# A nanobody against the helical face of a VapC toxin

The surface covered by this nanobody was a largely helical patch on a VapC family toxin from Spirosomataceae, a member of a type II toxin-antitoxin system. It offered hydrophobic side chains interspersed with charged ones.

Target sequence: MNGSKYFLDTNAITALLQGKDNLVNVLKNASWIGISIINQLEFLANPNLKEEDITIFQSFLDRIEVIGLGNDNKDLLSLTLEIRKRNKLKLPDSIIAASAIYHKSILITNDFAFDNIKSLKVIRSQK

Starting nanobody: DVQLVESGGGLVQPGGSLRLSCAASESTLSDYNVAWYRQGPGEQRELVAVIMVVLGTVYADSVKGRFTISRDNAKNMVYLLMSNLRPEDTAVYYCNRLSSEPWGQGTQVTVSS

The predicted pose of the binder on its target:
Amino acid sequence: MNGSKYFLDTNAITALLQGKDNLVNVLKNASWIGISIINQLEFLANPNLKEEDITIFQSFLDRIEVIGLGNDNKDLLSLTLEIRKRNKLKLPDSIIAASAIYHKSILITNDFAFDNIKSLKVIRSQK
Amino acid sequence: DVQLVESGGGLVQPGGSLRLSCAASESTLSDYNVAWYRQGPGEQRELVAVIMVVLGTVYADSVKGRFTISRDNAKNMVYLLMSNLRPEDTAVYYCNRLSSEPWGQGTQVTVSS
Repeated sequence: MNGSKYFLDTNAITALLQGKDNLVNVLKNASWIGISIINQLEFLANPNLKEEDITIFQSFLDRIEVIGLGNDNKDLLSLTLEIRKRNKLKLPDSIIAASAIYHKSILITNDFAFDNIKSLKVIRSQK
Repeated sequence: DVQLVESGGGLVQPGGSLRLSCAASESTLSDYNVAWYRQGPGEQRELVAVIMVVLGTVYADSVKGRFTISRDNAKNMVYLLMSNLRPEDTAVYYCNRLSSEPWGQGTQVTVSS
């Protein structure tokens, strides 16, 4: 029926796990939720994480797709480089944007760097 | 104004069962991630279980397989069904929206012969 596909930036992951009302309402009918391995690393690198945060995050990882980037996916590599060049994005953001586009998903983020990328639909992870 | 109220605690023998209830006076609980916590004598408050709107349920390792968190949207309630209770489950149990304050009064669960 309707269940859009969503790709979550790191700030959206945090907001979802904190139970922010608007993000919860957007995602409750999602057909697919993905994140980049970049997002996983950024979340886990936070020095202020508590053990309960890690427990909840691990359960989250079991229920969504984590998208990697390897040499075996030439199309995603090429798209990443194209996005970086055309939009002057930093490489991590280019990986995230390309992964969202490649998986035909809507990116949820508070980062305005993504706002003008062709072929990428963006929703705020707002507060 | 969201205020969550815990109930259903009591005295139970080891191996017994209890169902705790979490009620909200005005808010729709189905819109929130809701968690049960507990605090034993002289201990820090610890997470027991979470029911999330999108992502299902999470349990502390100490209660996996014995406790079940659930919600009834029609009654605007969240429950914690505790089975096979042990003396170490003795604590005051609190429900709250995940990562929220303030805390309610809690409900006492005592597991004793």

Residues are numbered sequentially along each chain, without antibody-specific numbering. Initially, the binder's CDR2 lay against target L16, V24, L27, K28, S59, F60 and R63, its CDR1 reached L16, D21 and K28, and its CDR3 met I56. All structures and binding outcomes here were computed, not measured. Each trial edited the parent sequence, the best design up to that point, and was compared with it.

## 1. Binder position 56

G56->S reduced predicted binding. The CDR2 glycine had only grazed target R63, and the serine variant could not be placed reliably on the target. The loop may have needed glycine's small size or backbone freedom.

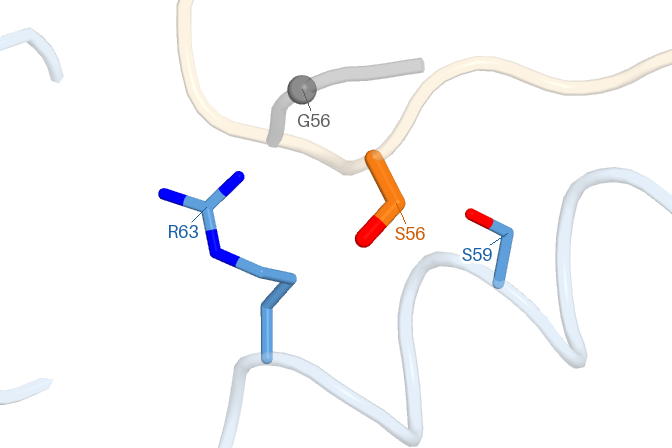
G56->S near target S59 and R63, with the old side chain in gray, the new in orange and target residues in blue. In every panel, a dashed line is a polar contact in that particular model; the description keeps to bonds found in a majority of the models.

## 2. Binder positions 55 and 99

With L55->I/S99->K, predicted affinity increased greatly, and this became the parent sequence. I55 kept leucine's contact with target F60 and its backbone hydrogen bond to R63, but gave up L16, which binder V54 picked up. In CDR3, K99 formed salt bridges with target E52 and D53, where serine had made no lasting contact. Charge pairing plausibly helped, although neither edit was tested alone.

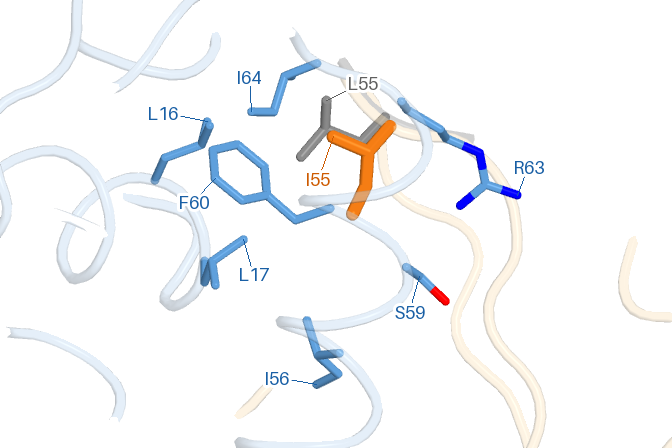
L55->I among target L16, F60 and R63.

## 3. Binder positions 33 and 99

N33->F/K99->Y was expected to be a weaker binder. In CDR1, F33 settled against target L16, L17, G19 and V24, a patch asparagine had at most brushed. Y99 touched L17 and hydrogen-bonded to D53, but the salt bridges were gone. The added nonpolar contact may not have repaid the lost charge.

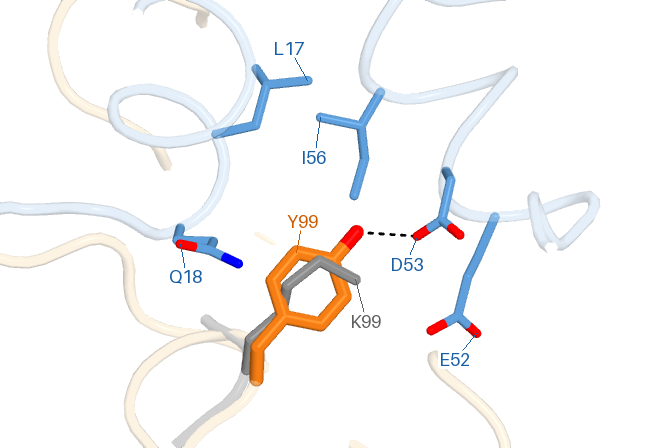
K99->Y beside target L17, E52 and D53.

## 4. Binder position 53

V53->Y sharply reduced predicted binding. Tyrosine retained this CDR2 valine's contact with target V24 and also reached K28. The contacts did not explain the loss, though the ring may have been too bulky.

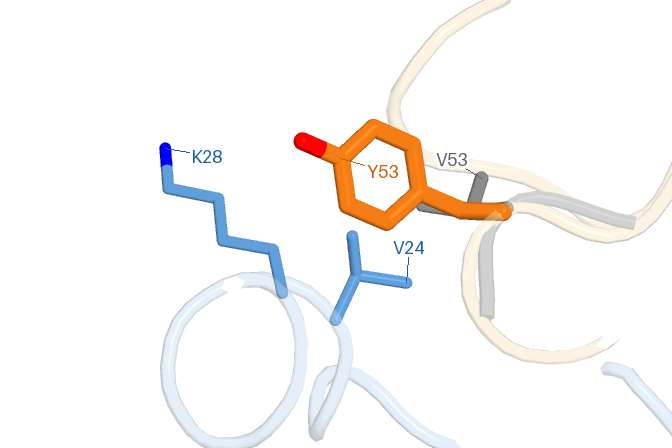
V53->Y facing target V24 and K28.

## 5. Binder positions 58 and 98

Predicted affinity fell steeply with V58->A/L98->Y. V58 had nestled against target T55, I56 and S59, which alanine scarcely reached. Y98 kept leucine's contact with I56, touched E52 and hydrogen-bonded to D53, while neighboring K99 lost its salt bridge to E52. Either the looser packing or the disturbed charge pair could have been responsible.

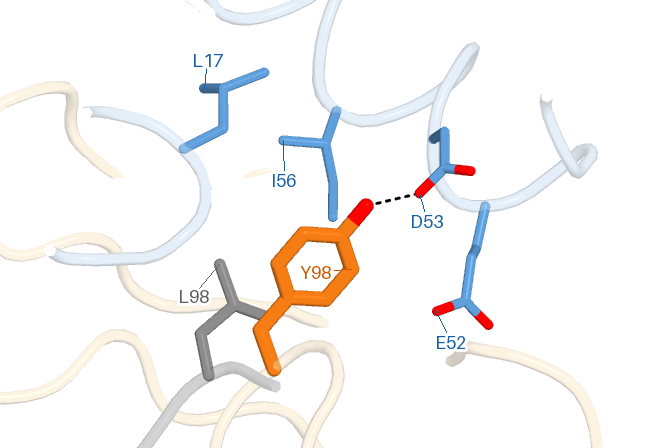
L98->Y near target E52, D53 and I56.

## 6. Binder positions 54 and 59

V54->L/Y59->L gave a much weaker predicted binder. L54 added target V24 and K28 to valine's contacts with L16 and L27, while L59 lost tyrosine's faint touch on T55. Broader contact brought no net benefit, and the cost could not be assigned to either edit.

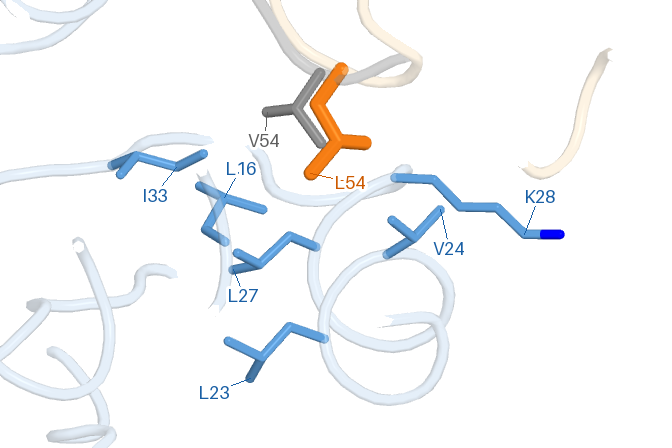
V54->L among target L16, V24, L27 and K28.

## 7. Binder position 55

After I55->V, predicted binding was greatly reduced. Valine still met target F60 and kept the backbone bond to R63. Elsewhere, however, binder M52 lost target L17, V58 lost I56 and K99 lost its bridge to E52. Removing a single methylene group may have shifted how the whole binder sat.

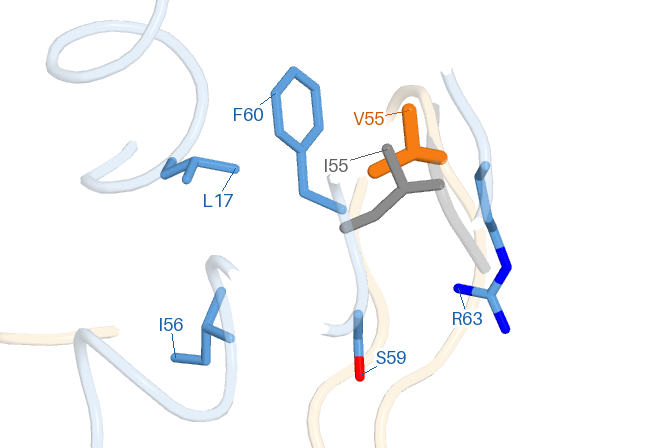
I55->V beside target F60 and R63.

## 8. Binder positions 53 and 55

V53->D/I55->D caused a large drop in predicted affinity. The original side chains had rested on target V24 and F60, respectively, and with aspartates no dependable complex emerged. Stripping water from carboxylates to set them against nonpolar groups was probably too costly, despite the nearby target K28 and R63.

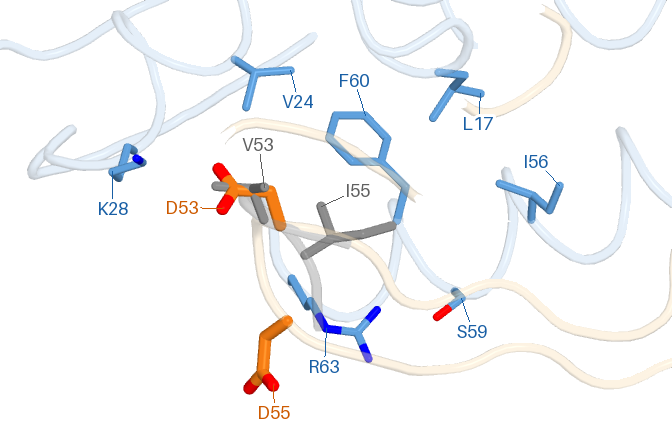
V53->D/I55->D near target V24, K28, F60 and R63.

## 9. Binder positions 31 and 32

D31->N/Y32->K improved predicted binding, and both edits were carried forward. Residue 31 only skimmed target V24 before and after. K32 turned tyrosine's marginal contact with target D21 into a salt bridge. That pairing was the likeliest explanation, though removing the adjacent negative charge may also have helped.

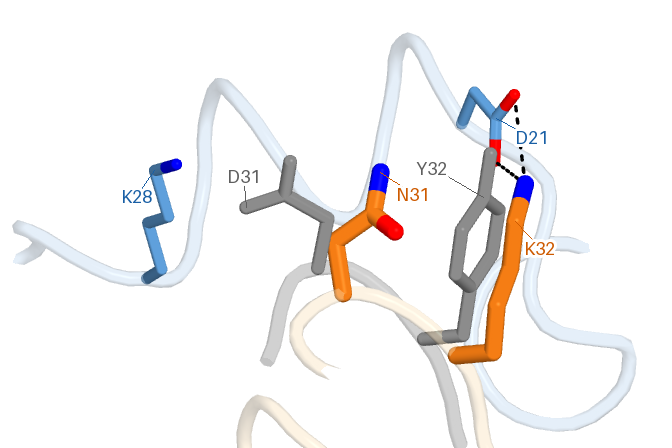
D31->N/Y32->K near target D21 and K28.

## 10. Binder positions 53 and 54

V53->W/V54->W was expected to be a far weaker binder. The valines had covered target V24, L16 and L27, whereas the tryptophan variant found no convincing placement. As with the earlier enlargements here, crowding was a plausible cause.

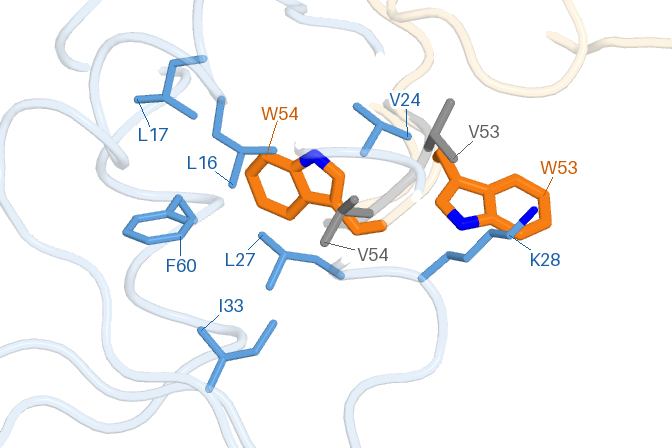
V53->W/V54->W facing target L16, V24 and L27.

## 11. Binder position 98

Predicted affinity decreased with L98->G. Leucine had leaned on target I56, but glycine made no persistent contact, and binder K99 lost its salt bridge to D53. The leucine probably both covered nonpolar surface and steadied CDR3.

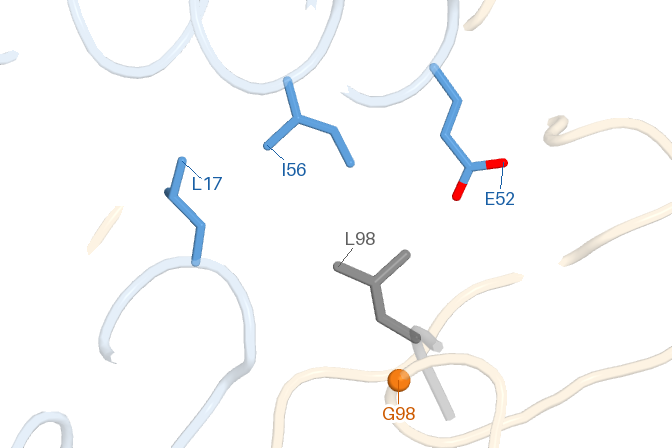
L98->G near target L17, E52 and I56.

## 12. Binder position 57

T57->P increased predicted affinity and entered the parent sequence. Both residues made a backbone hydrogen bond to target R63, so the contacts did not account for the gain. Proline keeps its carbonyl available as an acceptor, and its ring may have held CDR2 in a suitable shape.

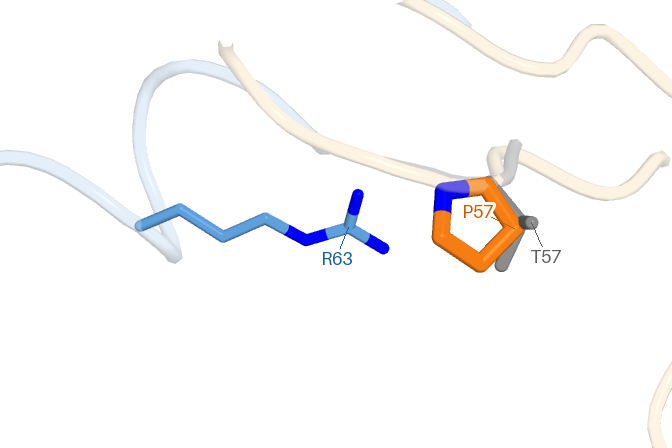
T57->P beside target R63.

## 13. Binder position 58

With V58->D, predicted binding was markedly reduced. Aspartate hydrogen-bonded to target S59 but abandoned valine's contacts with T55 and I56. Binder L47, V50 and M52 also lost contacts. A polar bond was apparently a poor exchange for this nonpolar packing.

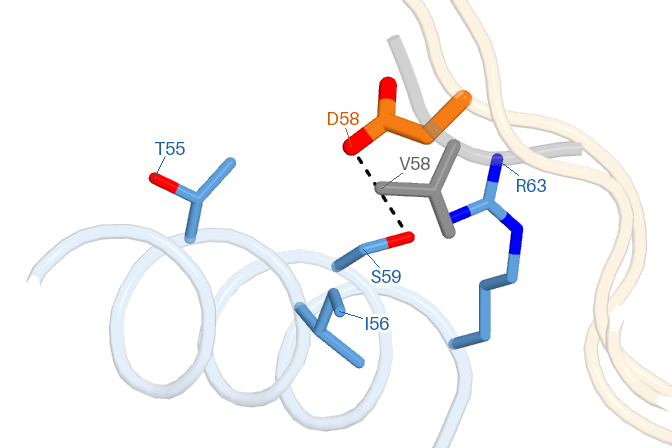
V58->D against target T55, I56 and S59.

## 14. Binder position 55

I55->F greatly decreased predicted affinity. The ring kept target F60 and extended to L16, I33, R63 and I64, but isoleucine's backbone hydrogen bond to R63 disappeared. With valine also disfavored, the site seemed to demand a close match of size and shape.

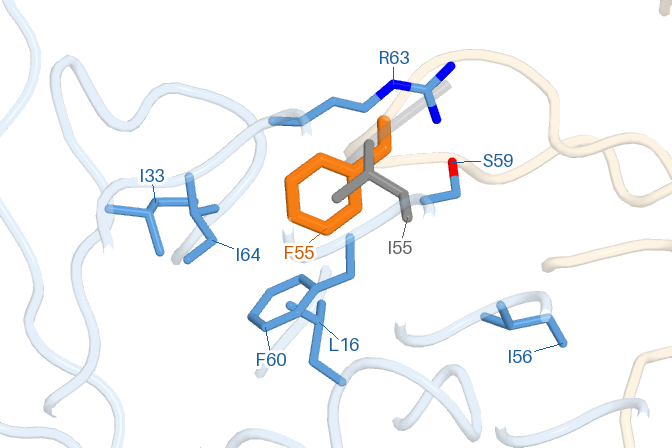
I55->F among target L16, I33, F60, R63 and I64.

## 15. Binder position 33

N33->H was expected to be a weaker binder. Where asparagine had hovered over target L16 through G19, histidine hydrogen-bonded to the L16 backbone and pressed against L17 and G19. Meanwhile, binder I55 lost its backbone bond to R63, and K99 its bridge to E52. The local gain may have displaced more valuable contacts.

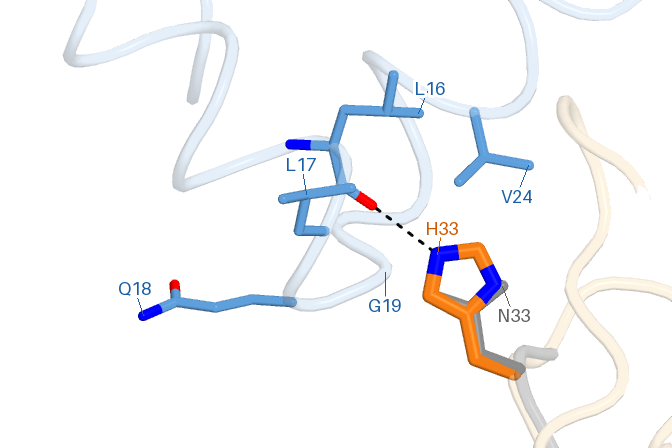
N33->H beside target L16, L17 and G19.

## 16. Binder positions 56 and 57

G56->A/P57->N lowered predicted affinity substantially. Alanine made firmer contact with target R63 than glycine had, but the backbone bonds from binder positions 55 and 57 to R63 both vanished. N57 merely grazed S59, and binder M52 lost target L17 and I56. Either edit could have reshaped the loop.

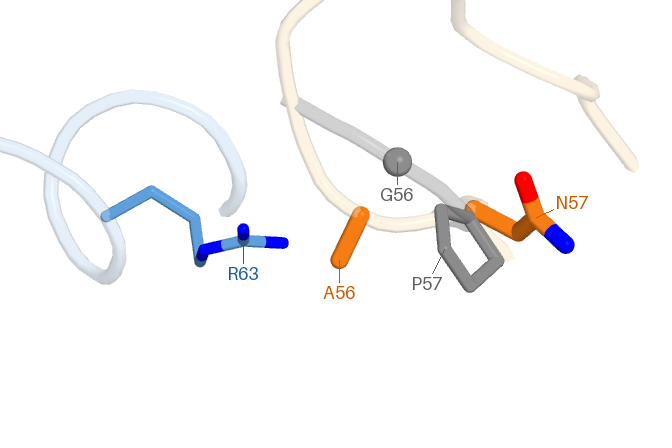
G56->A/P57->N next to target R63.

## 17. Binder position 33

N33->D improved predicted binding and was retained. Like asparagine, aspartate touched the target only lightly, around L16 and G19. The gains appeared in CDR3, where R97 formed a salt bridge with target D21, and L98 and K99 met Q18. The effect was probably indirect, perhaps through a repositioning of that loop.

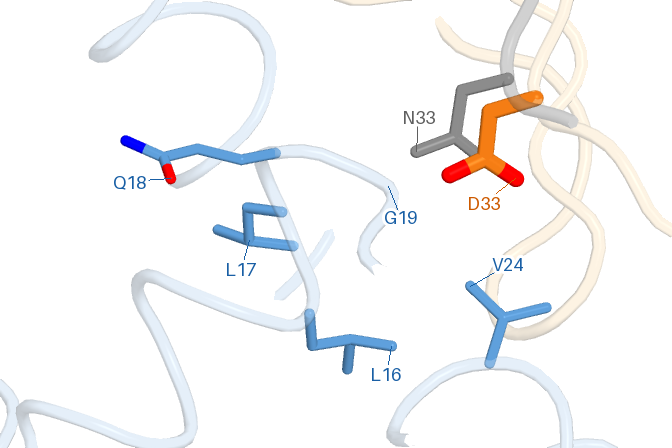
N33->D near target L16, Q18, G19 and V24.

## The final design and the target's preferences

The best design combined D31->N/Y32->K/N33->D/L55->I/T57->P/S99->K. Its interface was modelled with confidence, and it was expected to be a much stronger binder than the starting nanobody.

Final nanobody: DVQLVESGGGLVQPGGSLRLSCAASESTLSNKDVAWYRQGPGEQRELVAVIMVVIGPVYADSVKGRFTISRDNAKNMVYLLMSNLRPEDTAVYYCNRLKSEPWGQGTQVTVSS

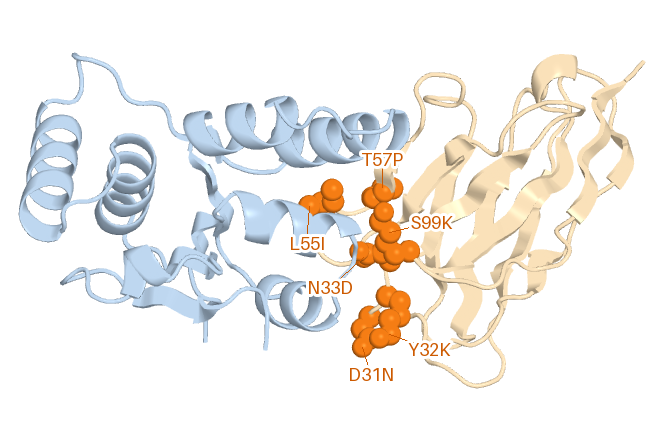
The final complex, with the target in pale blue, the binder in pale orange and side chains differing from the start as orange spheres.

The predictions favored a compact, hydrophobic CDR2: valines at binder positions 53 and 54 against target V24, L16 and L27, isoleucine at 55 against F60, and valine at 58 over T55, I56 and S59. Binder L47, V50, M52 and L98 also converged on target I56, while framework Y37 hydrogen-bonded to E52. Glycine at 56 and proline at 57 suited the stretch whose backbone bonded to target R63.

Around this core, the predictions favored positive charge, with binder K32 and R97 pairing with target D21. Lysine at 99 belonged to the favored set too, although its early salt bridges to E52 and D53 were absent from the final interface, where it lay against Q18. Position 33 did best with a small, lightly contacting aspartate.

Designs fared worse with aromatic rings at 33 or 53 through 55, acidic residues in the hydrophobic core, smaller side chains at 55, 58 or 98, or any tested replacement of G56. Additional contacts often accompanied weaker predicted binding, so the models favored side chains that fitted without disturbing their neighbors.